Mutating a minibinder against methyltransferase-like protein 13

The target, from methyltransferase-like protein 13 of Amphibalanus amphitrite: MAMLSIPQAFEFRCASQQYSVIMFDVDCKDPSLGMSCPPAPFVELELLRDVRDCLTEDGVFILNLVARDAALGDRVRADLNSSFAACVTYPVPEEVNEVVFCLRHRPDTDPCERIRTAAAALNSALSRKQKGKPRQSFIDMSAFAQELKSL

The starting binder, 69 residues long: DDDDDDEDAEREAKKGLEELDDMEEVVDEEERRERRSGSSSSRDLTMFMRLLLAMFRFLVHRFIRRLFG

Backbone model:
């Protein structure tokens, strides 16, 4: 409920491409189950395919993933790769989770390189906008883009 | 000291939200320029800027949620 903070009341209206961004950031509240974020029903293949179909052509699905069981994590990553055209991952610094970004359509070149190019352009535009001011960054955008890798 | 840690986290959250506003403004301007020009290479770059904005927005809101949730 991130975006899935809408999820119990959320209906996937999968008859049309309605969302440019869909986000799952749902913590599993039962640590006794070999804890995975999100809970298993949120990464079921049928749901992932419905999520893909609800994305606009250039849309992105974003998932906060924590897998304590390596085999479970590998299966989830494989299911993400089979459901979406391309997936990239960001291992969150100093945390055990990774944030996965899945695209509905594969770009003709490496999506990580496309994102890095966009990050450089965005940084340049932001610097021009803040001319003469010290820039305070929540995350260094170029460093973030450099840490992205194919799922 | 514990209160200082909370104040630092709150400052980081505010910094992230302000940066989101700036990024959103920049991406919106680039999108408007692209629509007026119709350039396909400019459109491709703008699409990945929107993607990056979505990624950044997710990270900022996730950070905020962890502070207050």

The site spans a helical stretch of the target from R114 to Q130, a loop from R135 to I139, and a hydrophobic surface including Y90, V99, F101 and F144. The binder's first helix lies against the helical stretch and loop, while its second crosses the hydrophobic surface. All structures and outcomes here are computed predictions, with nothing measured at the bench.

Mutations are always in the binder. Each variant is compared with the reference, the best design so far, beginning with the starting binder.

1. Q: What does E19->I/L45->Y/F48->G/F56->I do? A: Predicted affinity is about the same. In the first helix, I19 trades a salt bridge with target R135 for packing on Q130 and Q136. In the second, Y45 keeps only target A121, G48 gives up the ring that lay on P107, R114 and I115, and I56 shifts toward F144. New hydrogen bonds from binder E12 to target S137 may offset the losses. The reference stays.

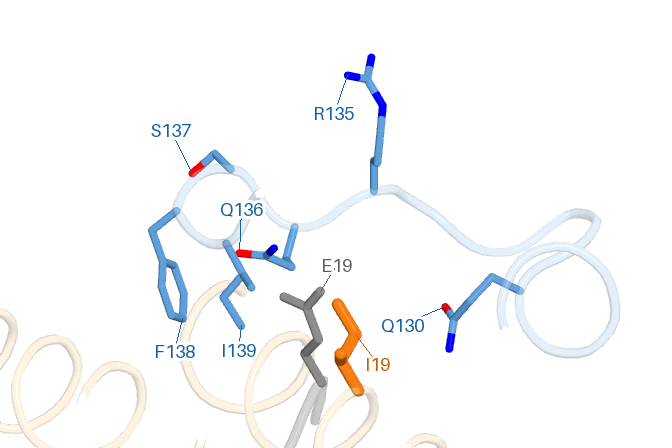
E19->I near target R135 and Q136, with the old side chain gray, the new one orange and target residues blue. Here and below, any dashes link polar atoms that lie close in one sampled model; the text goes by what most predictions agree on, which may be fewer bonds.

2. Q: How does E19->Q/M47->R fare? A: Predicted affinity is higher. Uncharged Q19 gives up target R135, packs on F138 and I139, and hydrogen-bonds to the I139 backbone. In the second helix, M47 only packed on target D58, whereas R47 adds a salt bridge there and a hydrogen bond to the H105 backbone. Either mutation could be responsible, and both enter the new reference.

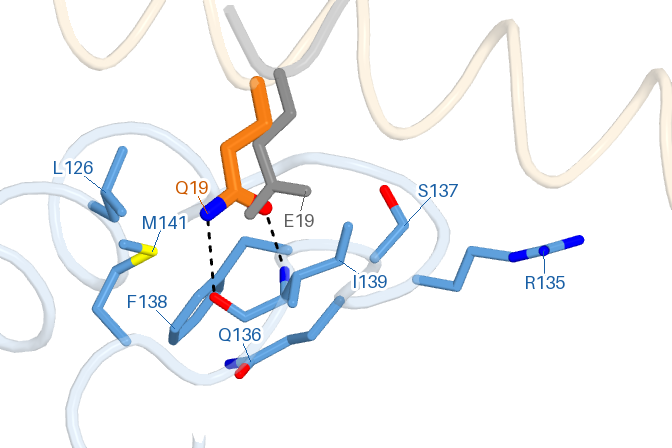
E19->Q beside target R135, F138 and I139.

3. Q: What follows from D44->E/R47->M/F63->A/G69->R? A: Predicted affinity hardly moves, so the reference holds. M47 loses arginine's polar bonds, suggesting they are dispensable. E44 keeps the salt bridge to target R114 but approaches the like-charged D108, as the terminal R69 does target K29. Position 63 has no steady contact before or after.

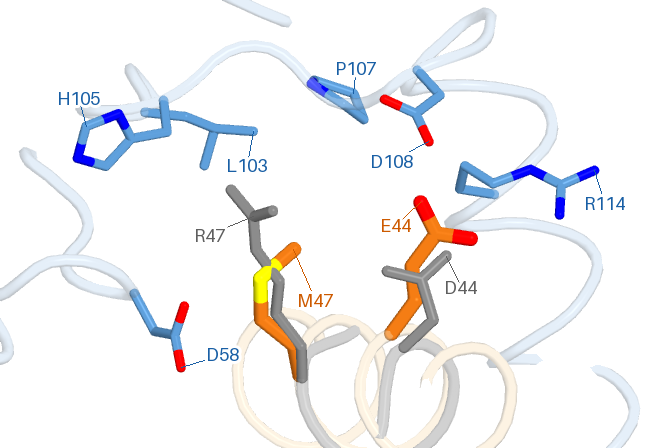
R47->M and D44->E near target D58, D108 and R114.

4. Q: What about R11->K/L52->M/F58->Y/R65->Y? A: This variant has lower predicted affinity and is dropped. M52, in the middle of the second helix, exchanges target A118 for A145, and Y58 gains a hydrogen bond to target D25. Y65 loses arginine's salt bridge to that aspartate, while binder R62 loses its own to target E95. Those broken charge pairs may be the cost, since position 11 stays clear of the target.

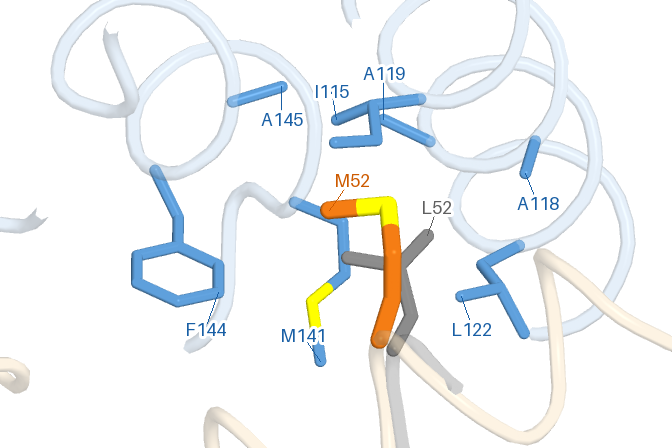
L52->M among target I115, A118, L122, F144 and A145.

5. Q: Does K15->T/R47->V change anything? A: Predicted affinity stays level, and neither mutation is kept. T15 lies on target S137 and F138 as lysine did, and adds Q136. V47 retains only packing on target D58. The salt bridge again seems optional, which hints, without proof, that Q19 drove the gain in variant 2.

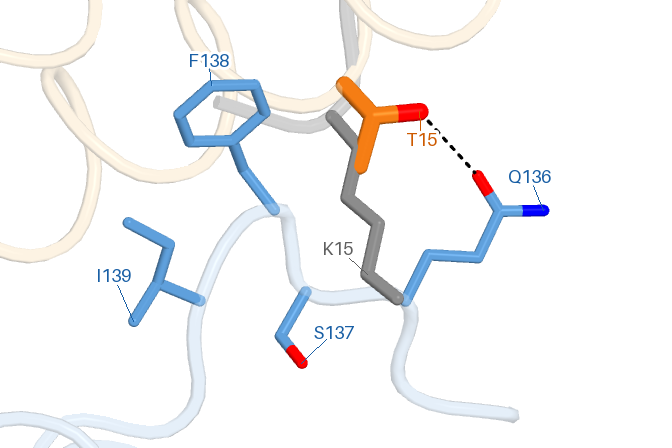
K15->T against target Q136, S137 and F138.

6. Q: Where does L52->W/R65->K lead? A: To lower predicted affinity, leaving the reference in place. W52 reaches further than leucine, to target M141, A145 and L148, and K65 pairs with both D25 and D27 of the target. However, binder M55 leaves target F144, and R62 loses target E95 and N97. The bulky indole may displace its neighbours, though it is not tested alone.

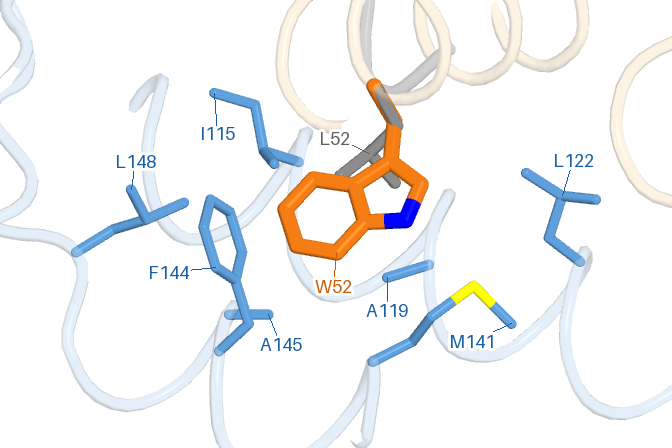
L52->W among target L122, M141, F144 and L148.

7. Q: What happens with D22->Y/M55->F? A: Predicted affinity is much lower, and the variant is discarded. In the first helix, Y22 still packs on target K129 but loses a hydrogen bond to Q130. In the second, F55 leaves target L148 for Y90 and V99. Binder Q19 also loses target I139, and E25 its salt bridge to K129. A rigid ring may fit where flexible methionine sat only by shifting the binder, but Y22 could share the blame.

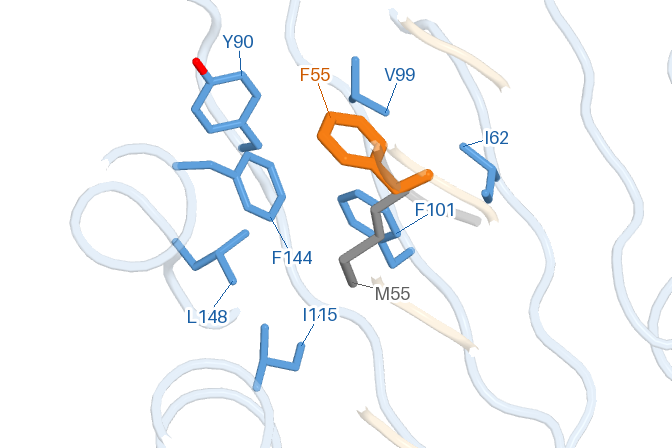
M55->F near target Y90, F101, F144 and L148.

8. Q: How does K15->F/Q19->M/D22->P/R65->Y compare? A: It comes out lower in predicted affinity, so the reference stands. F15 extends its packing to target I139, but M19 cannot make glutamine's hydrogen bond to that residue's backbone. P22 only grazes target K129 and, as a proline, may distort the first helix. Y65 again forfeits target D25. Any of these could contribute.

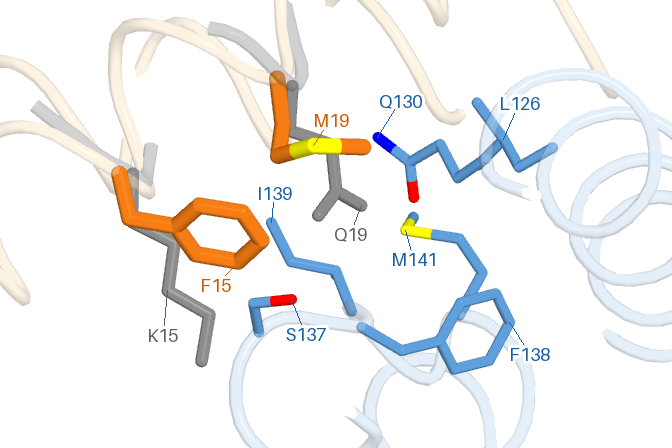
Q19->M and K15->F along target S137, F138 and I139.

9. Q: What is the effect of Q19->Y/M49->E/R62->K/R66->I? A: Predicted affinity is far lower, and nothing carries forward. Y19 keeps target F138 but loses the I139 backbone bond. E49 replaces methionine with a charge against the nonpolar target A118 and L122, probably at a cost in lost hydration. Late in the second helix, both salt bridges to target E95 disappear as K62 turns to D25 and I66 packs on V92 and P93.

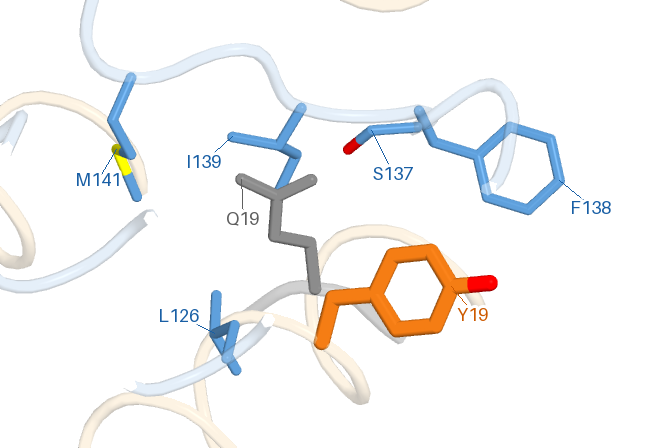
Q19->Y beside target F138 and I139.

10. Q: What comes of D22->R/L51->V? A: There is little change in predicted affinity, and the reference remains. R22 leaves target K129 and Q130 to hydrogen-bond with the S137 backbone. The shorter V51 keeps target V60 but loses L103 and I115. Binder F48 now touches L103 and E29 pairs with K129, which may compensate.

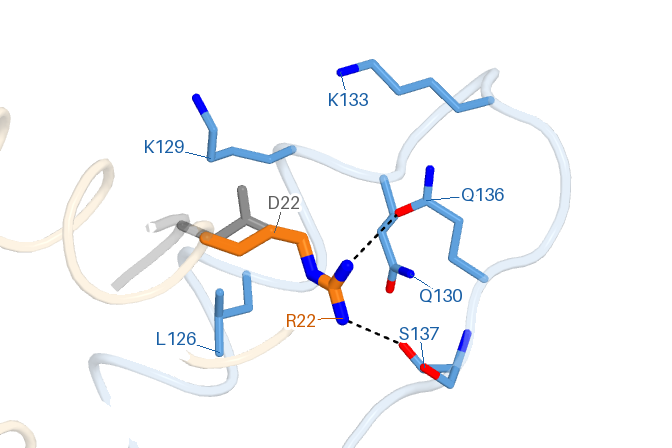
D22->R near target K129, Q130 and S137.

11. Q: How does S41->A/D44->S/L59->F/V60->L turn out? A: Predicted affinity is higher, and all these second-helix mutations join the reference. F59 keeps leucine's packing on target Y90 and F144 and adds V99, F101 and I139. L60 reaches target F138, where valine made no steady contact. S44 swaps the salt bridge with target R114 for a hydrogen bond, and position 41 stays off the interface. Fuller hydrophobic packing is a plausible cause, though no mutation is isolated.

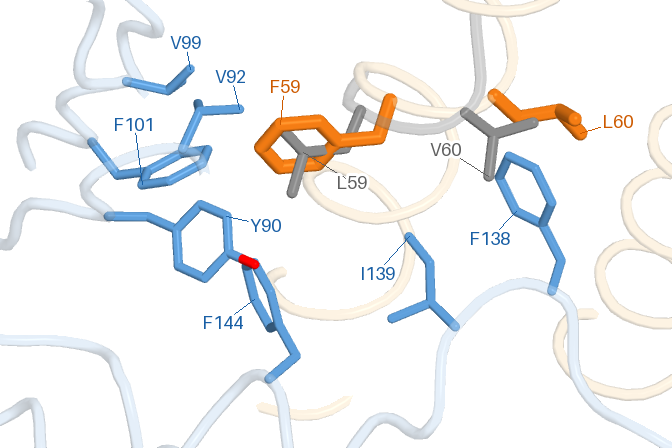
L59->F and V60->L among target Y90, F101, F138 and F144.

12. Q: Does V26->I/M49->L make a difference? A: Predicted affinity is essentially unchanged, and the reference is retained. In the first helix, I26 adds target L126 and K129 to valine's L122 and A125. L49 keeps target L122 and exchanges A121 for A118. Both mutations preserve nonpolar side chains against the target helix, which may be why they are tolerated.

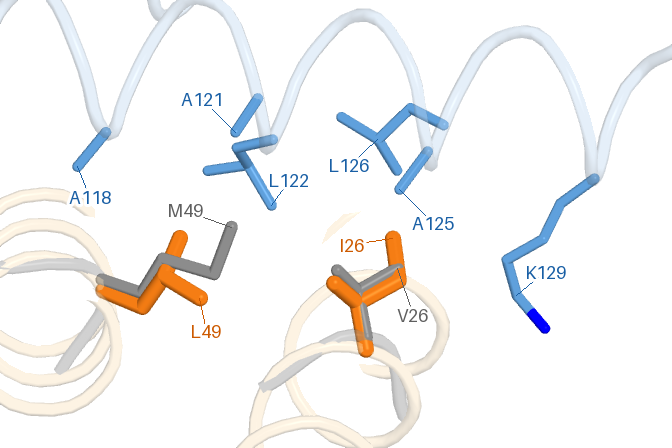
V26->I and M49->L along target A118, L122, A125 and L126.

13. Q: And K15->I/V26->I? A: The variant ties with the reference in predicted affinity and does not replace it. I15 packs on target Q136 and S137 just as lysine did, so the charge seems unnecessary. I26 again broadens its contacts, while binder M23 loses target L122, perhaps cancelling any benefit.

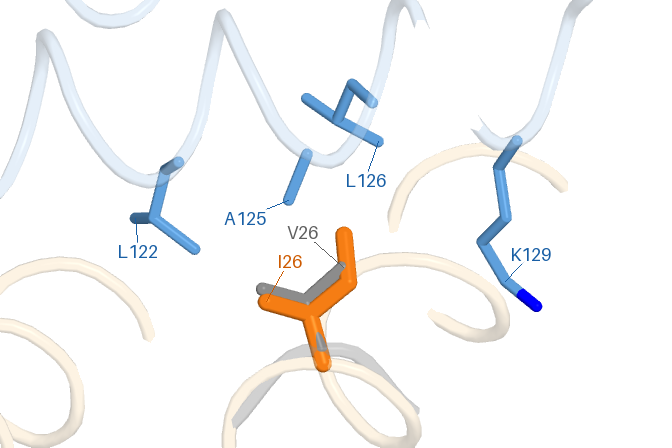
V26->I beside target L122, A125, L126 and K129.

14. Q: What does D22->R/M23->F/F59->L/R65->Q bring? A: Lower predicted affinity, so it is set aside. R22 loses aspartate's packing on target K129 and salt bridge to R135. In the first helix, F23 adds target I139 to methionine's contacts, while in the second L59 gives up F101 and I139. Neutral Q65 loses target D25. The lost salt bridges and thinner packing are all candidate causes.

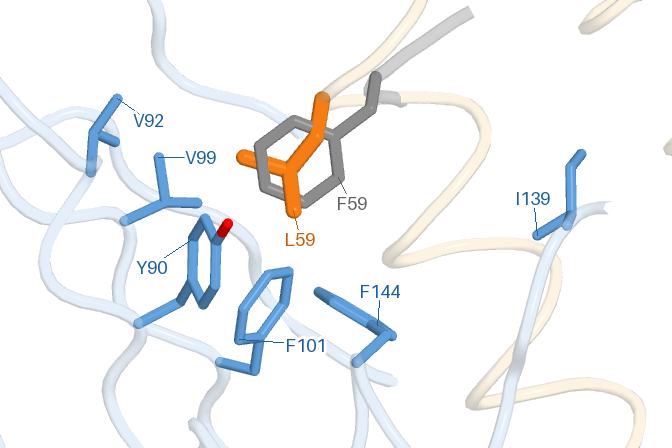
F59->L among target Y90, V99, F101 and F144.

15. Q: What results from V26->M/F63->V? A: Predicted affinity is sharply lower, and the reference is unchanged. M26 leaves target L122 and rests on A125 and K129, while V63 loses phenylalanine's contact with target F138. Binder M23 also leaves L122, and K15 leaves the target loop. Alanine was tolerated at 63 in variant 3, which casts suspicion on M26, but F63 had no steady contact in that earlier reference.

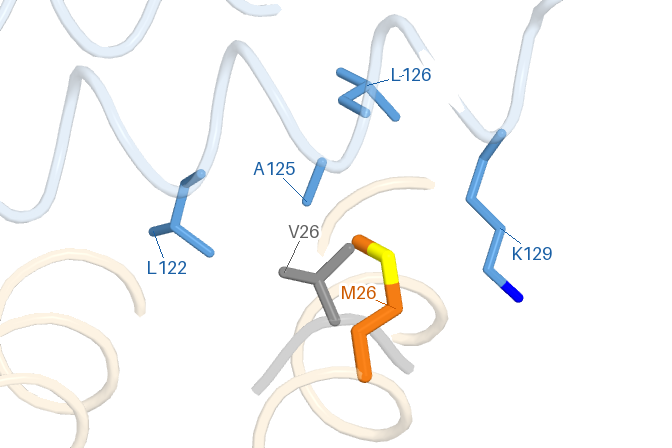
V26->M near target L122, A125 and K129.

16. Q: How does E12->Q/K15->I/F48->Y/F59->L perform? A: Predicted affinity is about equal, so the reference continues. Early in the first helix, Q12 only brushes target F138, which I15 now touches. Y48 trades packing on target P107 for a hydrogen bond to D108. L59 loses target V99 and F101 without an overall penalty, so reverting F59 need not explain variant 14.

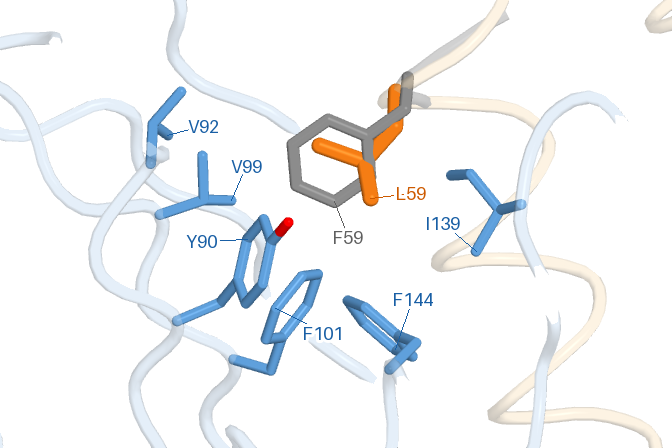
F59->L near target Y90, V99, F101 and I139.

17. Q: What does E12->Q/K15->I do by itself? A: Again predicted affinity is similar, and the pair is not adopted. Q12 loosens its contact with target F138, while I15 adds it to Q136 and S137. Since this pair is neutral, F48->Y/F59->L appears jointly neutral in variant 16, although those mutations could offset each other.

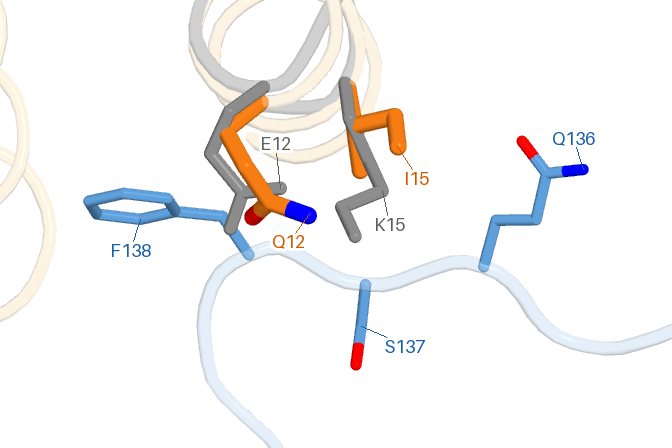
K15->I and E12->Q beside target Q136, S137 and F138.

18. Q: What happens with D22->L/R57->T? A: No clear shift in predicted affinity appears, and the reference stays. L22 keeps packing on target K129 but loses the R135 salt bridge, while binder E29 gains one with K129. In the second helix, T57 touches target M3, where arginine had no steady contact. The charge at 22 appears replaceable.

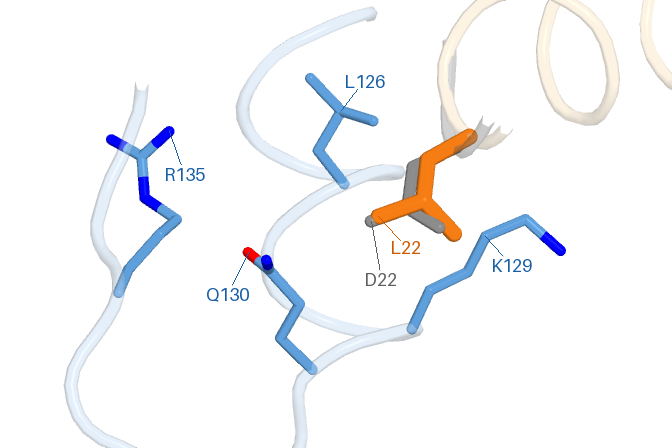
D22->L near target K129 and R135.

The best design is variant 11, which carries E19->Q/S41->A/D44->S/M47->R/L59->F/V60->L and has higher predicted affinity than the start: DDDDDDEDAEREAKKGLEQLDDMEEVVDEEERRERRSGSSASRSLTRFMRLLLAMFRFFLHRFIRRLFG

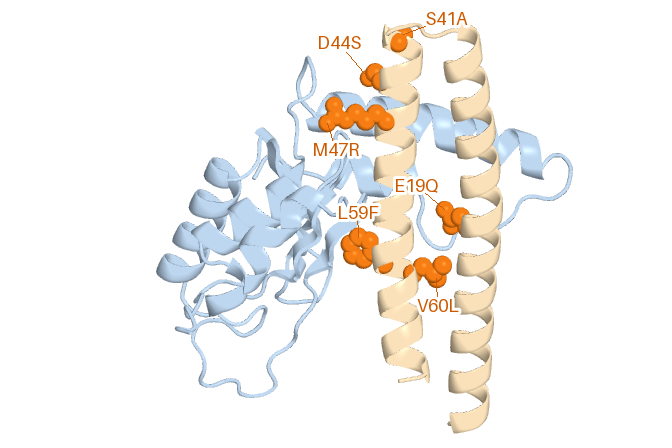
The final complex, with the target pale blue, the binder pale orange and side chains that differ from the start as orange spheres.

The predictions favor a hydrophobic second helix, with binder L52 between target L122 and F144, M55 on F101 and F144, F58 on I62 and V99, and F59 or leucine on Y90. Binder L60 and F63 cover target F138. In the first helix, they favor M23 and a compact valine or isoleucine at 26 against target L122, with Q19 hydrogen-bonding to the target loop's backbone.

They also favor arginines at binder 62, 65 and 66, facing target D25 and E95. Every variant that replaces one has lower predicted affinity, though always alongside other mutations. Binder positions 12, 15, 44 and 47 look permissive. With the same caution about grouped mutations, the predictions argue against methionine or tryptophan at 52, phenylalanine at 55, methionine at 26, proline at 22 and a negative charge at 49.